# Changing a minibinder against a DUF721 protein

The target was a DUF721 domain-containing protein from a Rhodothermaceae bacterium.

Target sequence: MNSQRQGAPQVLGDLMDTAIDDLGVRAGVDQSRAIEVWHDIAGPIIARVTERVWVRRGKMYVELNSGTWRQELHMHRIQWRDRLNEKLGKRIINEIVFR

Starting minibinder: MAEELYREYLRELEELREEVISMLEEDPGEEGRDYAFDYYAVRAKRIGLRYGRRVEELFEGEEFEELIERMKEAALRIIRKVFEAIREAERRLQ

Predicted complex (target, then binder):
């Protein structure tokens, strides 16, 4: 068996996944990565009008406090979804819901 | 230095847990619980990566192994409390 020492950042950075496995909770292990990639591609201006972001069953929910931005993002939601999944390297998110 | 790093790491995770508790008090429903879970997960990962880098830079050998194991065990206890808080919020609604 190949035994390699995991780096300390990975050990401490993956503790949520460790806890999920230990407790037998079936959650998408890629959810936090998807949320981080979203913040990356959306940028600081959209972040300023974003109240909450979460993922459930392949849908990413982006809750906004600006009606104008909500409509703008909704109009391009397919492009945002495709860009997000492209950055993730696989299709994790089926739909982004801007509300 | 090891003890300070350990205490700082756990303090950040506990403060984050307190934020999650407040979120659950405001919105204990399914959306609030899903948001609180993801909120904690994203930020706990960032904190862990940051402190893990600091430990790697400052420690090696047996001291490194002992510190990482202590941090891991203590952090998992806090994370389990977060999961329990989310489950308790769900139970109170049912």
């Amino acid at each position: 068996m190949n035994s390699q020492r995991q780096g300390a950042p990975q050990v401490l950075g993956d503790l949520m996944d460790t806890a999920i496995d230990d407790l037998g909770v079936r959650a998408g292990v890629d959810q936090s990565r998807a949320i981080e990639v979203w913040h990356d591609i959306a940028g600081p201006i959209i972040a300023r009008v974003t109240e909450r972001v979460w993922v459930r069953r392949g849908k990413m929910y982006v809750e906004l406090n600006s009606g104008t931005w909500r409509q703008e993002l909704h109009m391009h939601r397919i492009q945002w979804r495709d860009r997000l999944n492209e950055k993730l390297g696989k299709r994790i998110i089926n739909e982004i819901v801007f509300r | 230095m090891a003890e300070e790093l350990y205490r700082e790491y756990l303090r950040e995770l506990e403060e984050l847990r307190e934020e999650v508790i407040s979120m659950l008090e405001e919105d204990p429903g399914e959306e609030g619980r899903d948001y609180a879970f993801d909120y904690y997960a994203v930020r706990a990962k960032r904190i862990g990566l940051r402190y893990g880098r600091r430990v790697e830079e400052l420690f090696e050998g047996e001291e490194f192994e002992e510190l990482i194991e202590r941090m891991k065990e203590a952090a998992l206890r806090i994370i389990r409390k977060v999961f329990e808080a989310i489950r308790e919020a769900e139970r109170r609604l049912q």

All structures and effects described here were computed by modelling the complex, and none was measured.

## Step 1: Glu30Asp

Glu30Asp, in the binder's second helix, was predicted to weaken binding. Glu30 had lain against target Arg56 and formed a salt bridge with it, whereas the variant could not be placed confidently on the target. Aspartate keeps the charge but is one carbon shorter, so reach probably mattered.

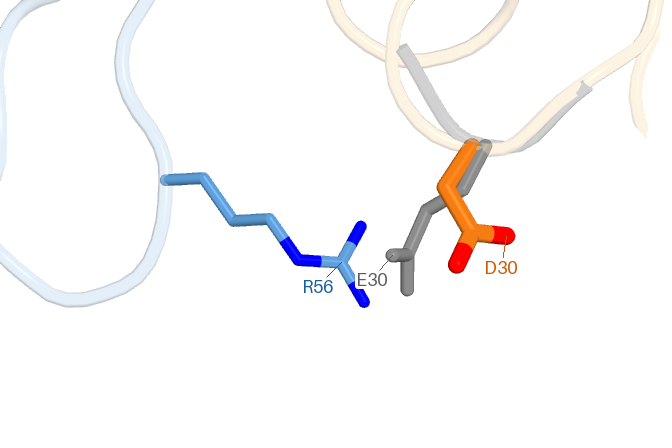
Glu30Asp beside target Arg56, with the old side chain gray, the new one orange and target residues blue, as in the other close-ups. These views use one predicted model apiece and draw its polar contacts as dashes; only those that persist from model to model count as bonds in the text.

## Step 2: Asp27Ala and Arg87Phe

With Asp27Ala and Arg87Phe, predicted affinity decreased. Asp27, in a binder loop, had paired with target Arg52, while Arg87 in the third helix only grazed target Leu23. The variant's position was uncertain. Losing the salt bridge was a plausible cause, although the changes were not separated.

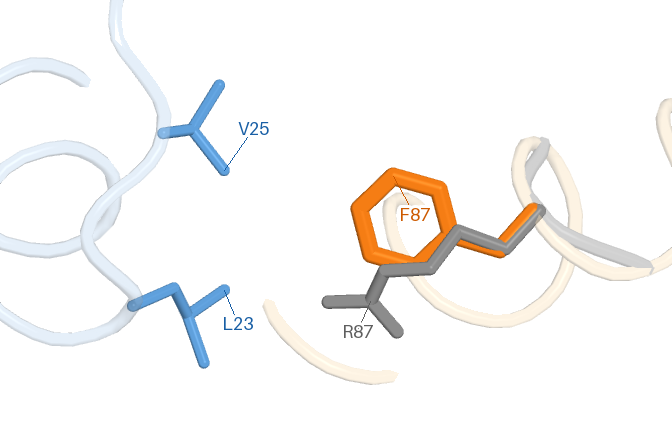
Arg87Phe near target Leu23 and Val25, overlaid on the earlier pose.

## Step 3: Phe64Leu and Leu76Gln

Phe64Leu and Leu76Gln, both in the third helix, were predicted to diminish binding, and no reliable complex emerged. Phe64 had touched target Arg5 and Ala8, and Leu76 had covered target Leu15, Thr18 and Ala19. Either shrinking the first or making the second polar could have loosened this packing.

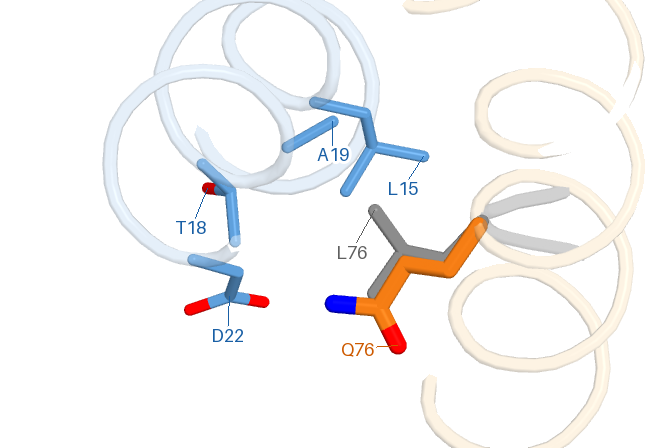
Leu76Gln near target Leu15, Thr18 and Ala19, overlaid on the earlier pose.

## Step 4: Tyr9Val and Ile68Leu

Tyr9Val and Ile68Leu left predicted binding essentially unchanged. Valine in the first helix lost the tyrosine's contact with target Leu12, while Leu68 kept the isoleucine's contacts with target Ala8 and Leu12 and added Val11. Gains and losses may have cancelled, or neither mattered much. The starting design remained the current lead.

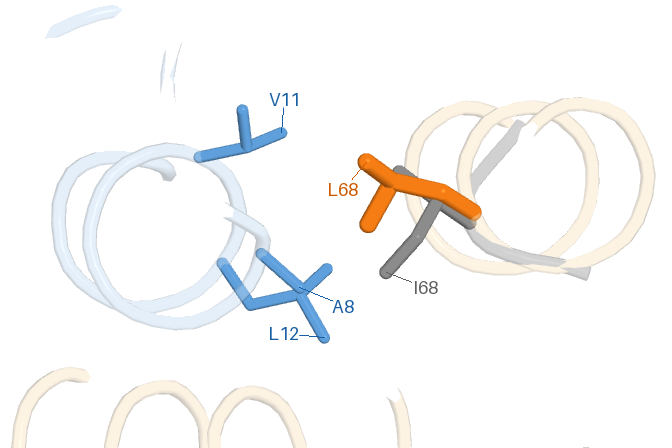
Ile68Leu beside target Ala8, Val11 and Leu12.

## Step 5: Tyr35Gln and Ile79Met

Predicted binding was reduced by Tyr35Gln with Ile79Met. Binder Tyr35 had rested on Arg52 and Trp54 in a target strand, and binder Ile79 on Leu15 and Met16 in a target helix. The variant had no dependable placement. Glutamine lacks a flat ring and methionine is more flexible than isoleucine, so either site could have suffered.

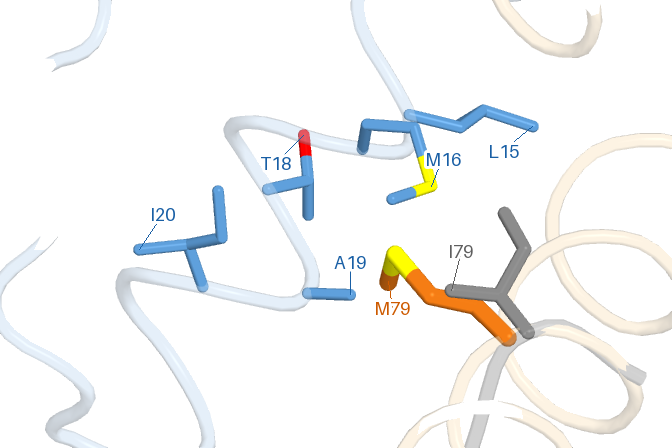
Ile79Met near target Leu15, Met16 and Ala19, overlaid on the earlier pose.

## Step 6: Asp27Gly and Glu56Gln

Asp27Gly and Glu56Gln were predicted to weaken binding, leaving the arrangement of the complex unclear. Binder Glu56 had contacted target Pro9 and hydrogen-bonded to the backbone of target Ala8. As in step 2, the charge that paired with target Arg52 was removed, which suggested a role for Asp27 without isolating it.

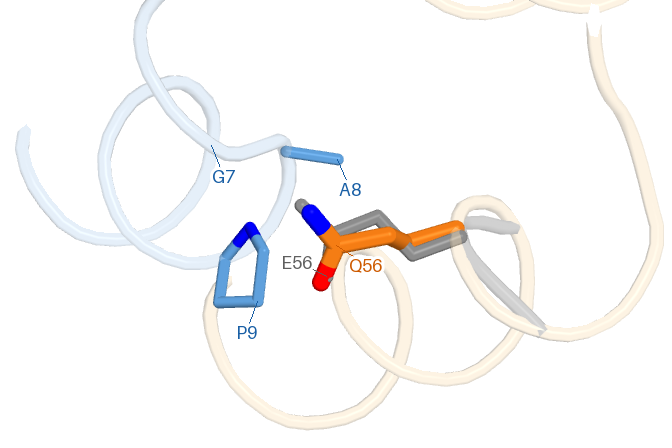
Glu56Gln near target Ala8 and Pro9, overlaid on the earlier pose.

## Step 7: Ala44Ser and Leu49Arg

Ala44Ser and Leu49Arg, in the second helix, were predicted to strengthen binding. Ala44 had sat against target Met16, which the serine merely brushed. Leu49 had touched target Pro9 and Gly13, whereas arginine formed a salt bridge with target Glu36.

Binder Lys45 also paired with Glu36 and hydrogen-bonded to target Ser32, while binder Arg46 lost its own bridge to Glu36. This rearranged polar network may explain the gain. Both changes entered the current lead.

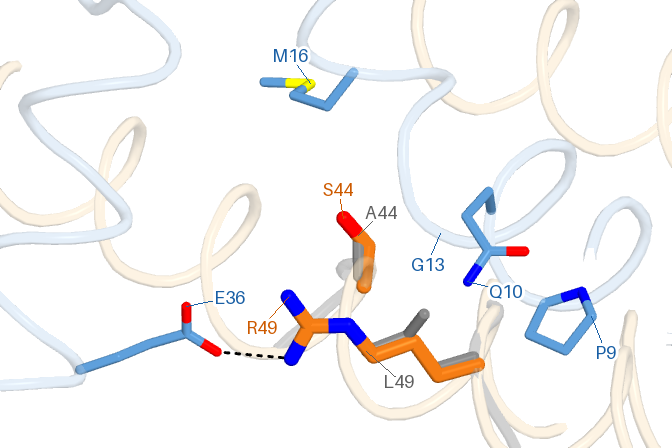
Leu49Arg and Ala44Ser with target Pro9, Gly13, Met16 and Glu36.

## Step 8: Phe37Arg and Ile68Ser

Predicted affinity increased with Phe37Arg and Ile68Ser, and both were kept. Phe37 had contacted target Met16 and Ile20. Arginine instead hydrogen-bonded to the backbone of target Val55 and lay against target Arg26, despite their like charges. Ser68 gave up the isoleucine's packing on target Ala8 and Leu12, scarcely reaching Ala8.

The new hydrogen bond may have helped, as may added contacts from binder Ile79 to target Ala19 and binder Phe83 to target Ile20.

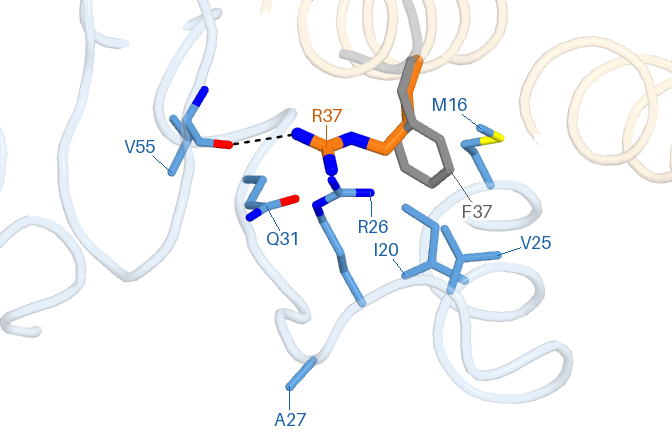
Phe37Arg among target Met16, Ile20, Arg26 and Val55.

## Step 9: Asp34Ala and Ile79Leu

Asp34Ala with Ile79Leu was predicted to diminish binding sharply, and the variant could not be positioned reliably. Binder Asp34 had bridged to target Arg26 and Arg56 while touching Trp54, and alanine cannot make such bridges. Leucine may also have fitted target Leu15, Met16 and Ala19 less well than Ile79 had.

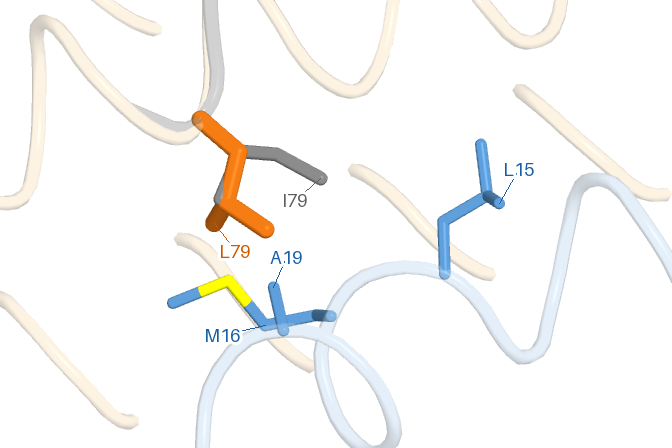
Ile79Leu near target Leu15, Met16 and Ala19, overlaid on the earlier pose.

## Step 10: Asp38Pro and Phe59Leu

After Asp38Pro and Phe59Leu, predicted affinity decreased greatly, with no trustworthy pose. Binder Asp38 had nestled against target Ile35 and Trp54 and hydrogen-bonded to the Val55 backbone. Proline lacks the carboxylate and tends to distort helices. It was the likelier cause, since Phe59, in a binder loop, had no stable target contact.

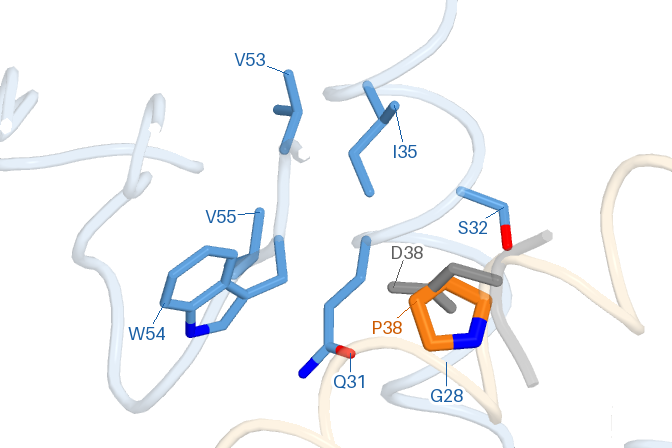
Asp38Pro near target Ile35, Trp54 and Val55.

## Step 11: Val42Tyr and Gly48Leu

Val42Tyr and Gly48Leu were predicted to boost binding. Binder Val42 had touched target Ser32 and Ile35, while the longer tyrosine stretched along that helix over Ile35, Glu36 and His39. Where binder Gly48 had hardly reached the target, leucine packed against target Leu12. Both larger side chains plausibly filled unused space, and both joined the current lead.

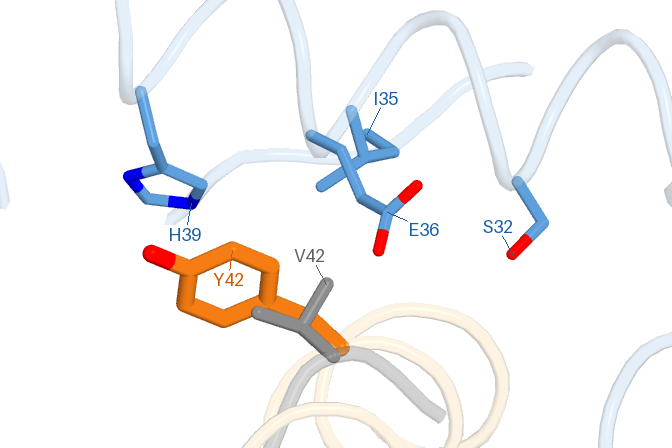
Val42Tyr beside target Ile35, Glu36 and His39.

## Step 12: Glu65Gln and Phe83Tyr

Predicted binding was about the same with Glu65Gln and Phe83Tyr, so neither was kept. Binder position 65 made no lasting target contact in either form. Tyr83 retained the phenylalanine's contacts with target Leu23 and Val25 but lost Met16 and Ile20. The contacts did not explain why this cost so little.

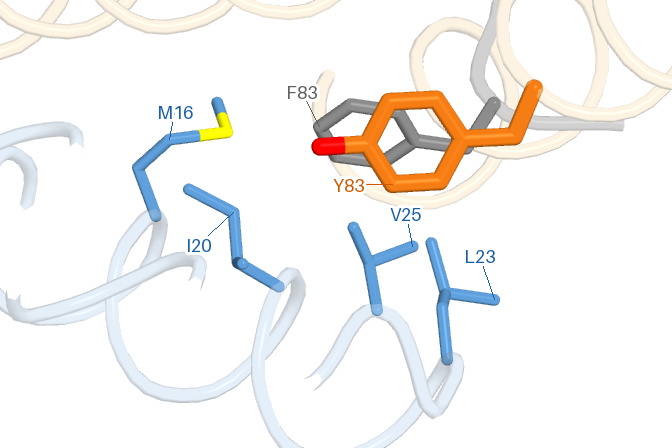
Phe83Tyr near target Met16, Ile20, Leu23 and Val25.

## Step 13: Ala41Val

Ala41Val alone improved predicted binding and was carried forward. Alanine in the second helix had touched only target Met16, whereas valine reached both Met16 and Ile20. Its two extra methyl groups probably filled a small hydrophobic gap.

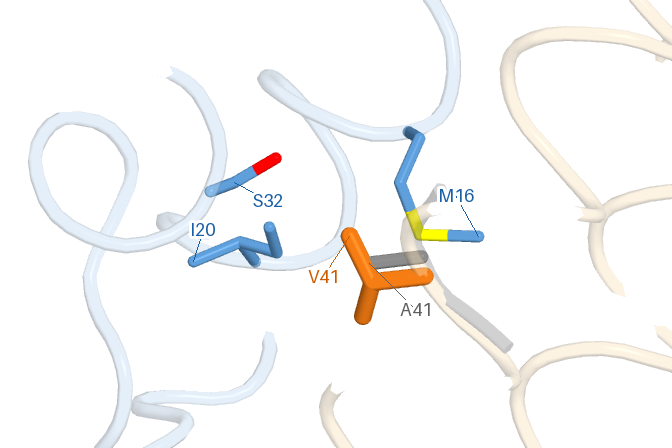
Ala41Val beside target Met16 and Ile20.

## Step 14: Tyr35Arg

Tyr35Arg was predicted to weaken binding severely, and the model found no convincing placement. The change removed the ring lying on target Arg52 and Trp54 and introduced positive charge beside Arg52. Together with the glutamine variant in step 5, this suggested that the site favored an aromatic side chain.

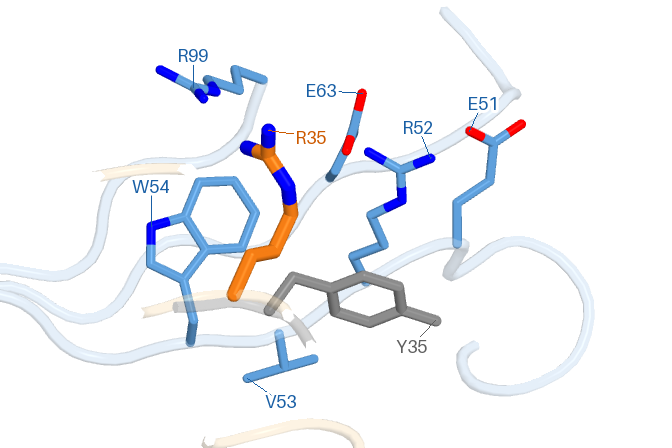
Tyr35Arg near target Arg52, Trp54 and Arg99.

## Step 15: Asp38Asn and Tyr40Arg

Predicted binding was greatly reduced by Asp38Asn and Tyr40Arg, and the variant's pose was uncertain. Asparagine keeps the size of Asp38 but lacks its charge and might accept a hydrogen bond from the target Val55 backbone less well. Binder Tyr40 had covered target Met16, a hydrophobic partner less suited to arginine. Either change could have been responsible.

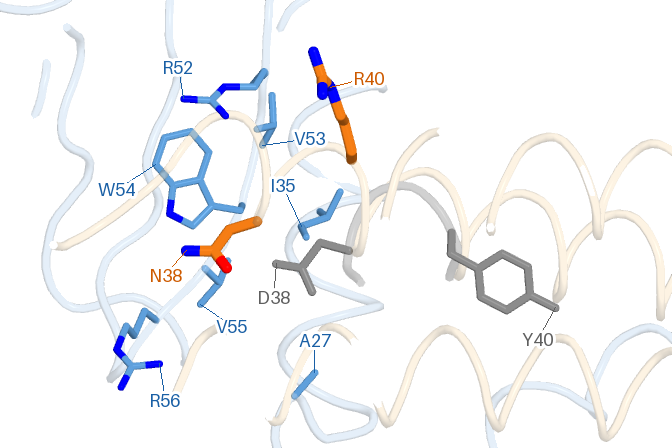
Asp38Asn and Tyr40Arg, overlaid on the earlier pose, with target Ile35, Trp54 and Val55.

## Step 16: Lys45Arg

Lys45Arg made no appreciable difference to predicted affinity and was not kept. Like the lysine, arginine bridged to target Asp17 and Glu36, hydrogen-bonded to Ser32 and lay against Met16. Either long, positive side chain apparently served.

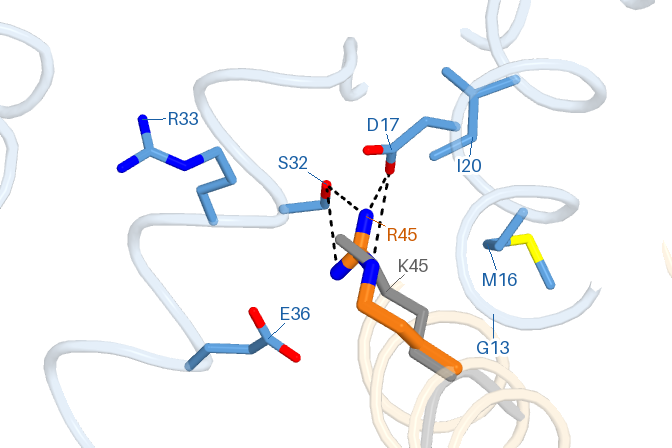
Lys45Arg among target Met16, Asp17, Ser32 and Glu36.

## The resulting design

The best design came from step 13 and carried Phe37Arg, Ala41Val, Val42Tyr, Ala44Ser, Gly48Leu, Leu49Arg and Ile68Ser. Its interface was modelled confidently, and it was predicted to bind far more strongly than the starting design.

Final sequence: MAEELYREYLRELEELREEVISMLEEDPGEEGRDYARDYYVYRSKRILRRYGRRVEELFEGEEFEELSERMKEAALRIIRKVFEAIREAERRLQ

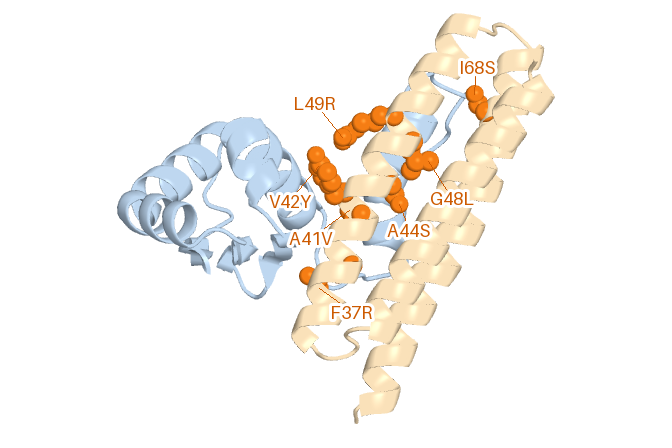
The whole final complex, with the target pale blue, the binder pale orange and side chains that differ from the start as orange spheres.

## What this target wants from a binder

Facing the target's Arg52, Trp54 and Arg56, the predictions favored acidic binder residues around an aromatic one: Asp27, Glu30, Asp34 and Asp38, with Tyr35. Binder Asp38 and Arg37 both hydrogen-bonded to the target Val55 backbone. Single changes supported Glu30 and Tyr35 directly, while the evidence for the others came from pairs.

Against target Leu12, Leu15, Met16 and Ile20, the predictions favored hydrophobic coverage, supplied by binder Tyr40, Val41, Leu48, Leu76 and Ile79. Only the gain from Val41 was isolated. Nearby, they favored long, positive side chains at binder positions 45 and 49 for target Glu36, and a large one such as Tyr42 reaching toward target His39. Binder positions 9, 65, 68 and 83 tolerated the changes tried.

The predictions argued against shortening binder Glu30, neutralizing the acidic cluster, placing proline in the second helix, or replacing the Tyr35 ring, especially with a positive charge.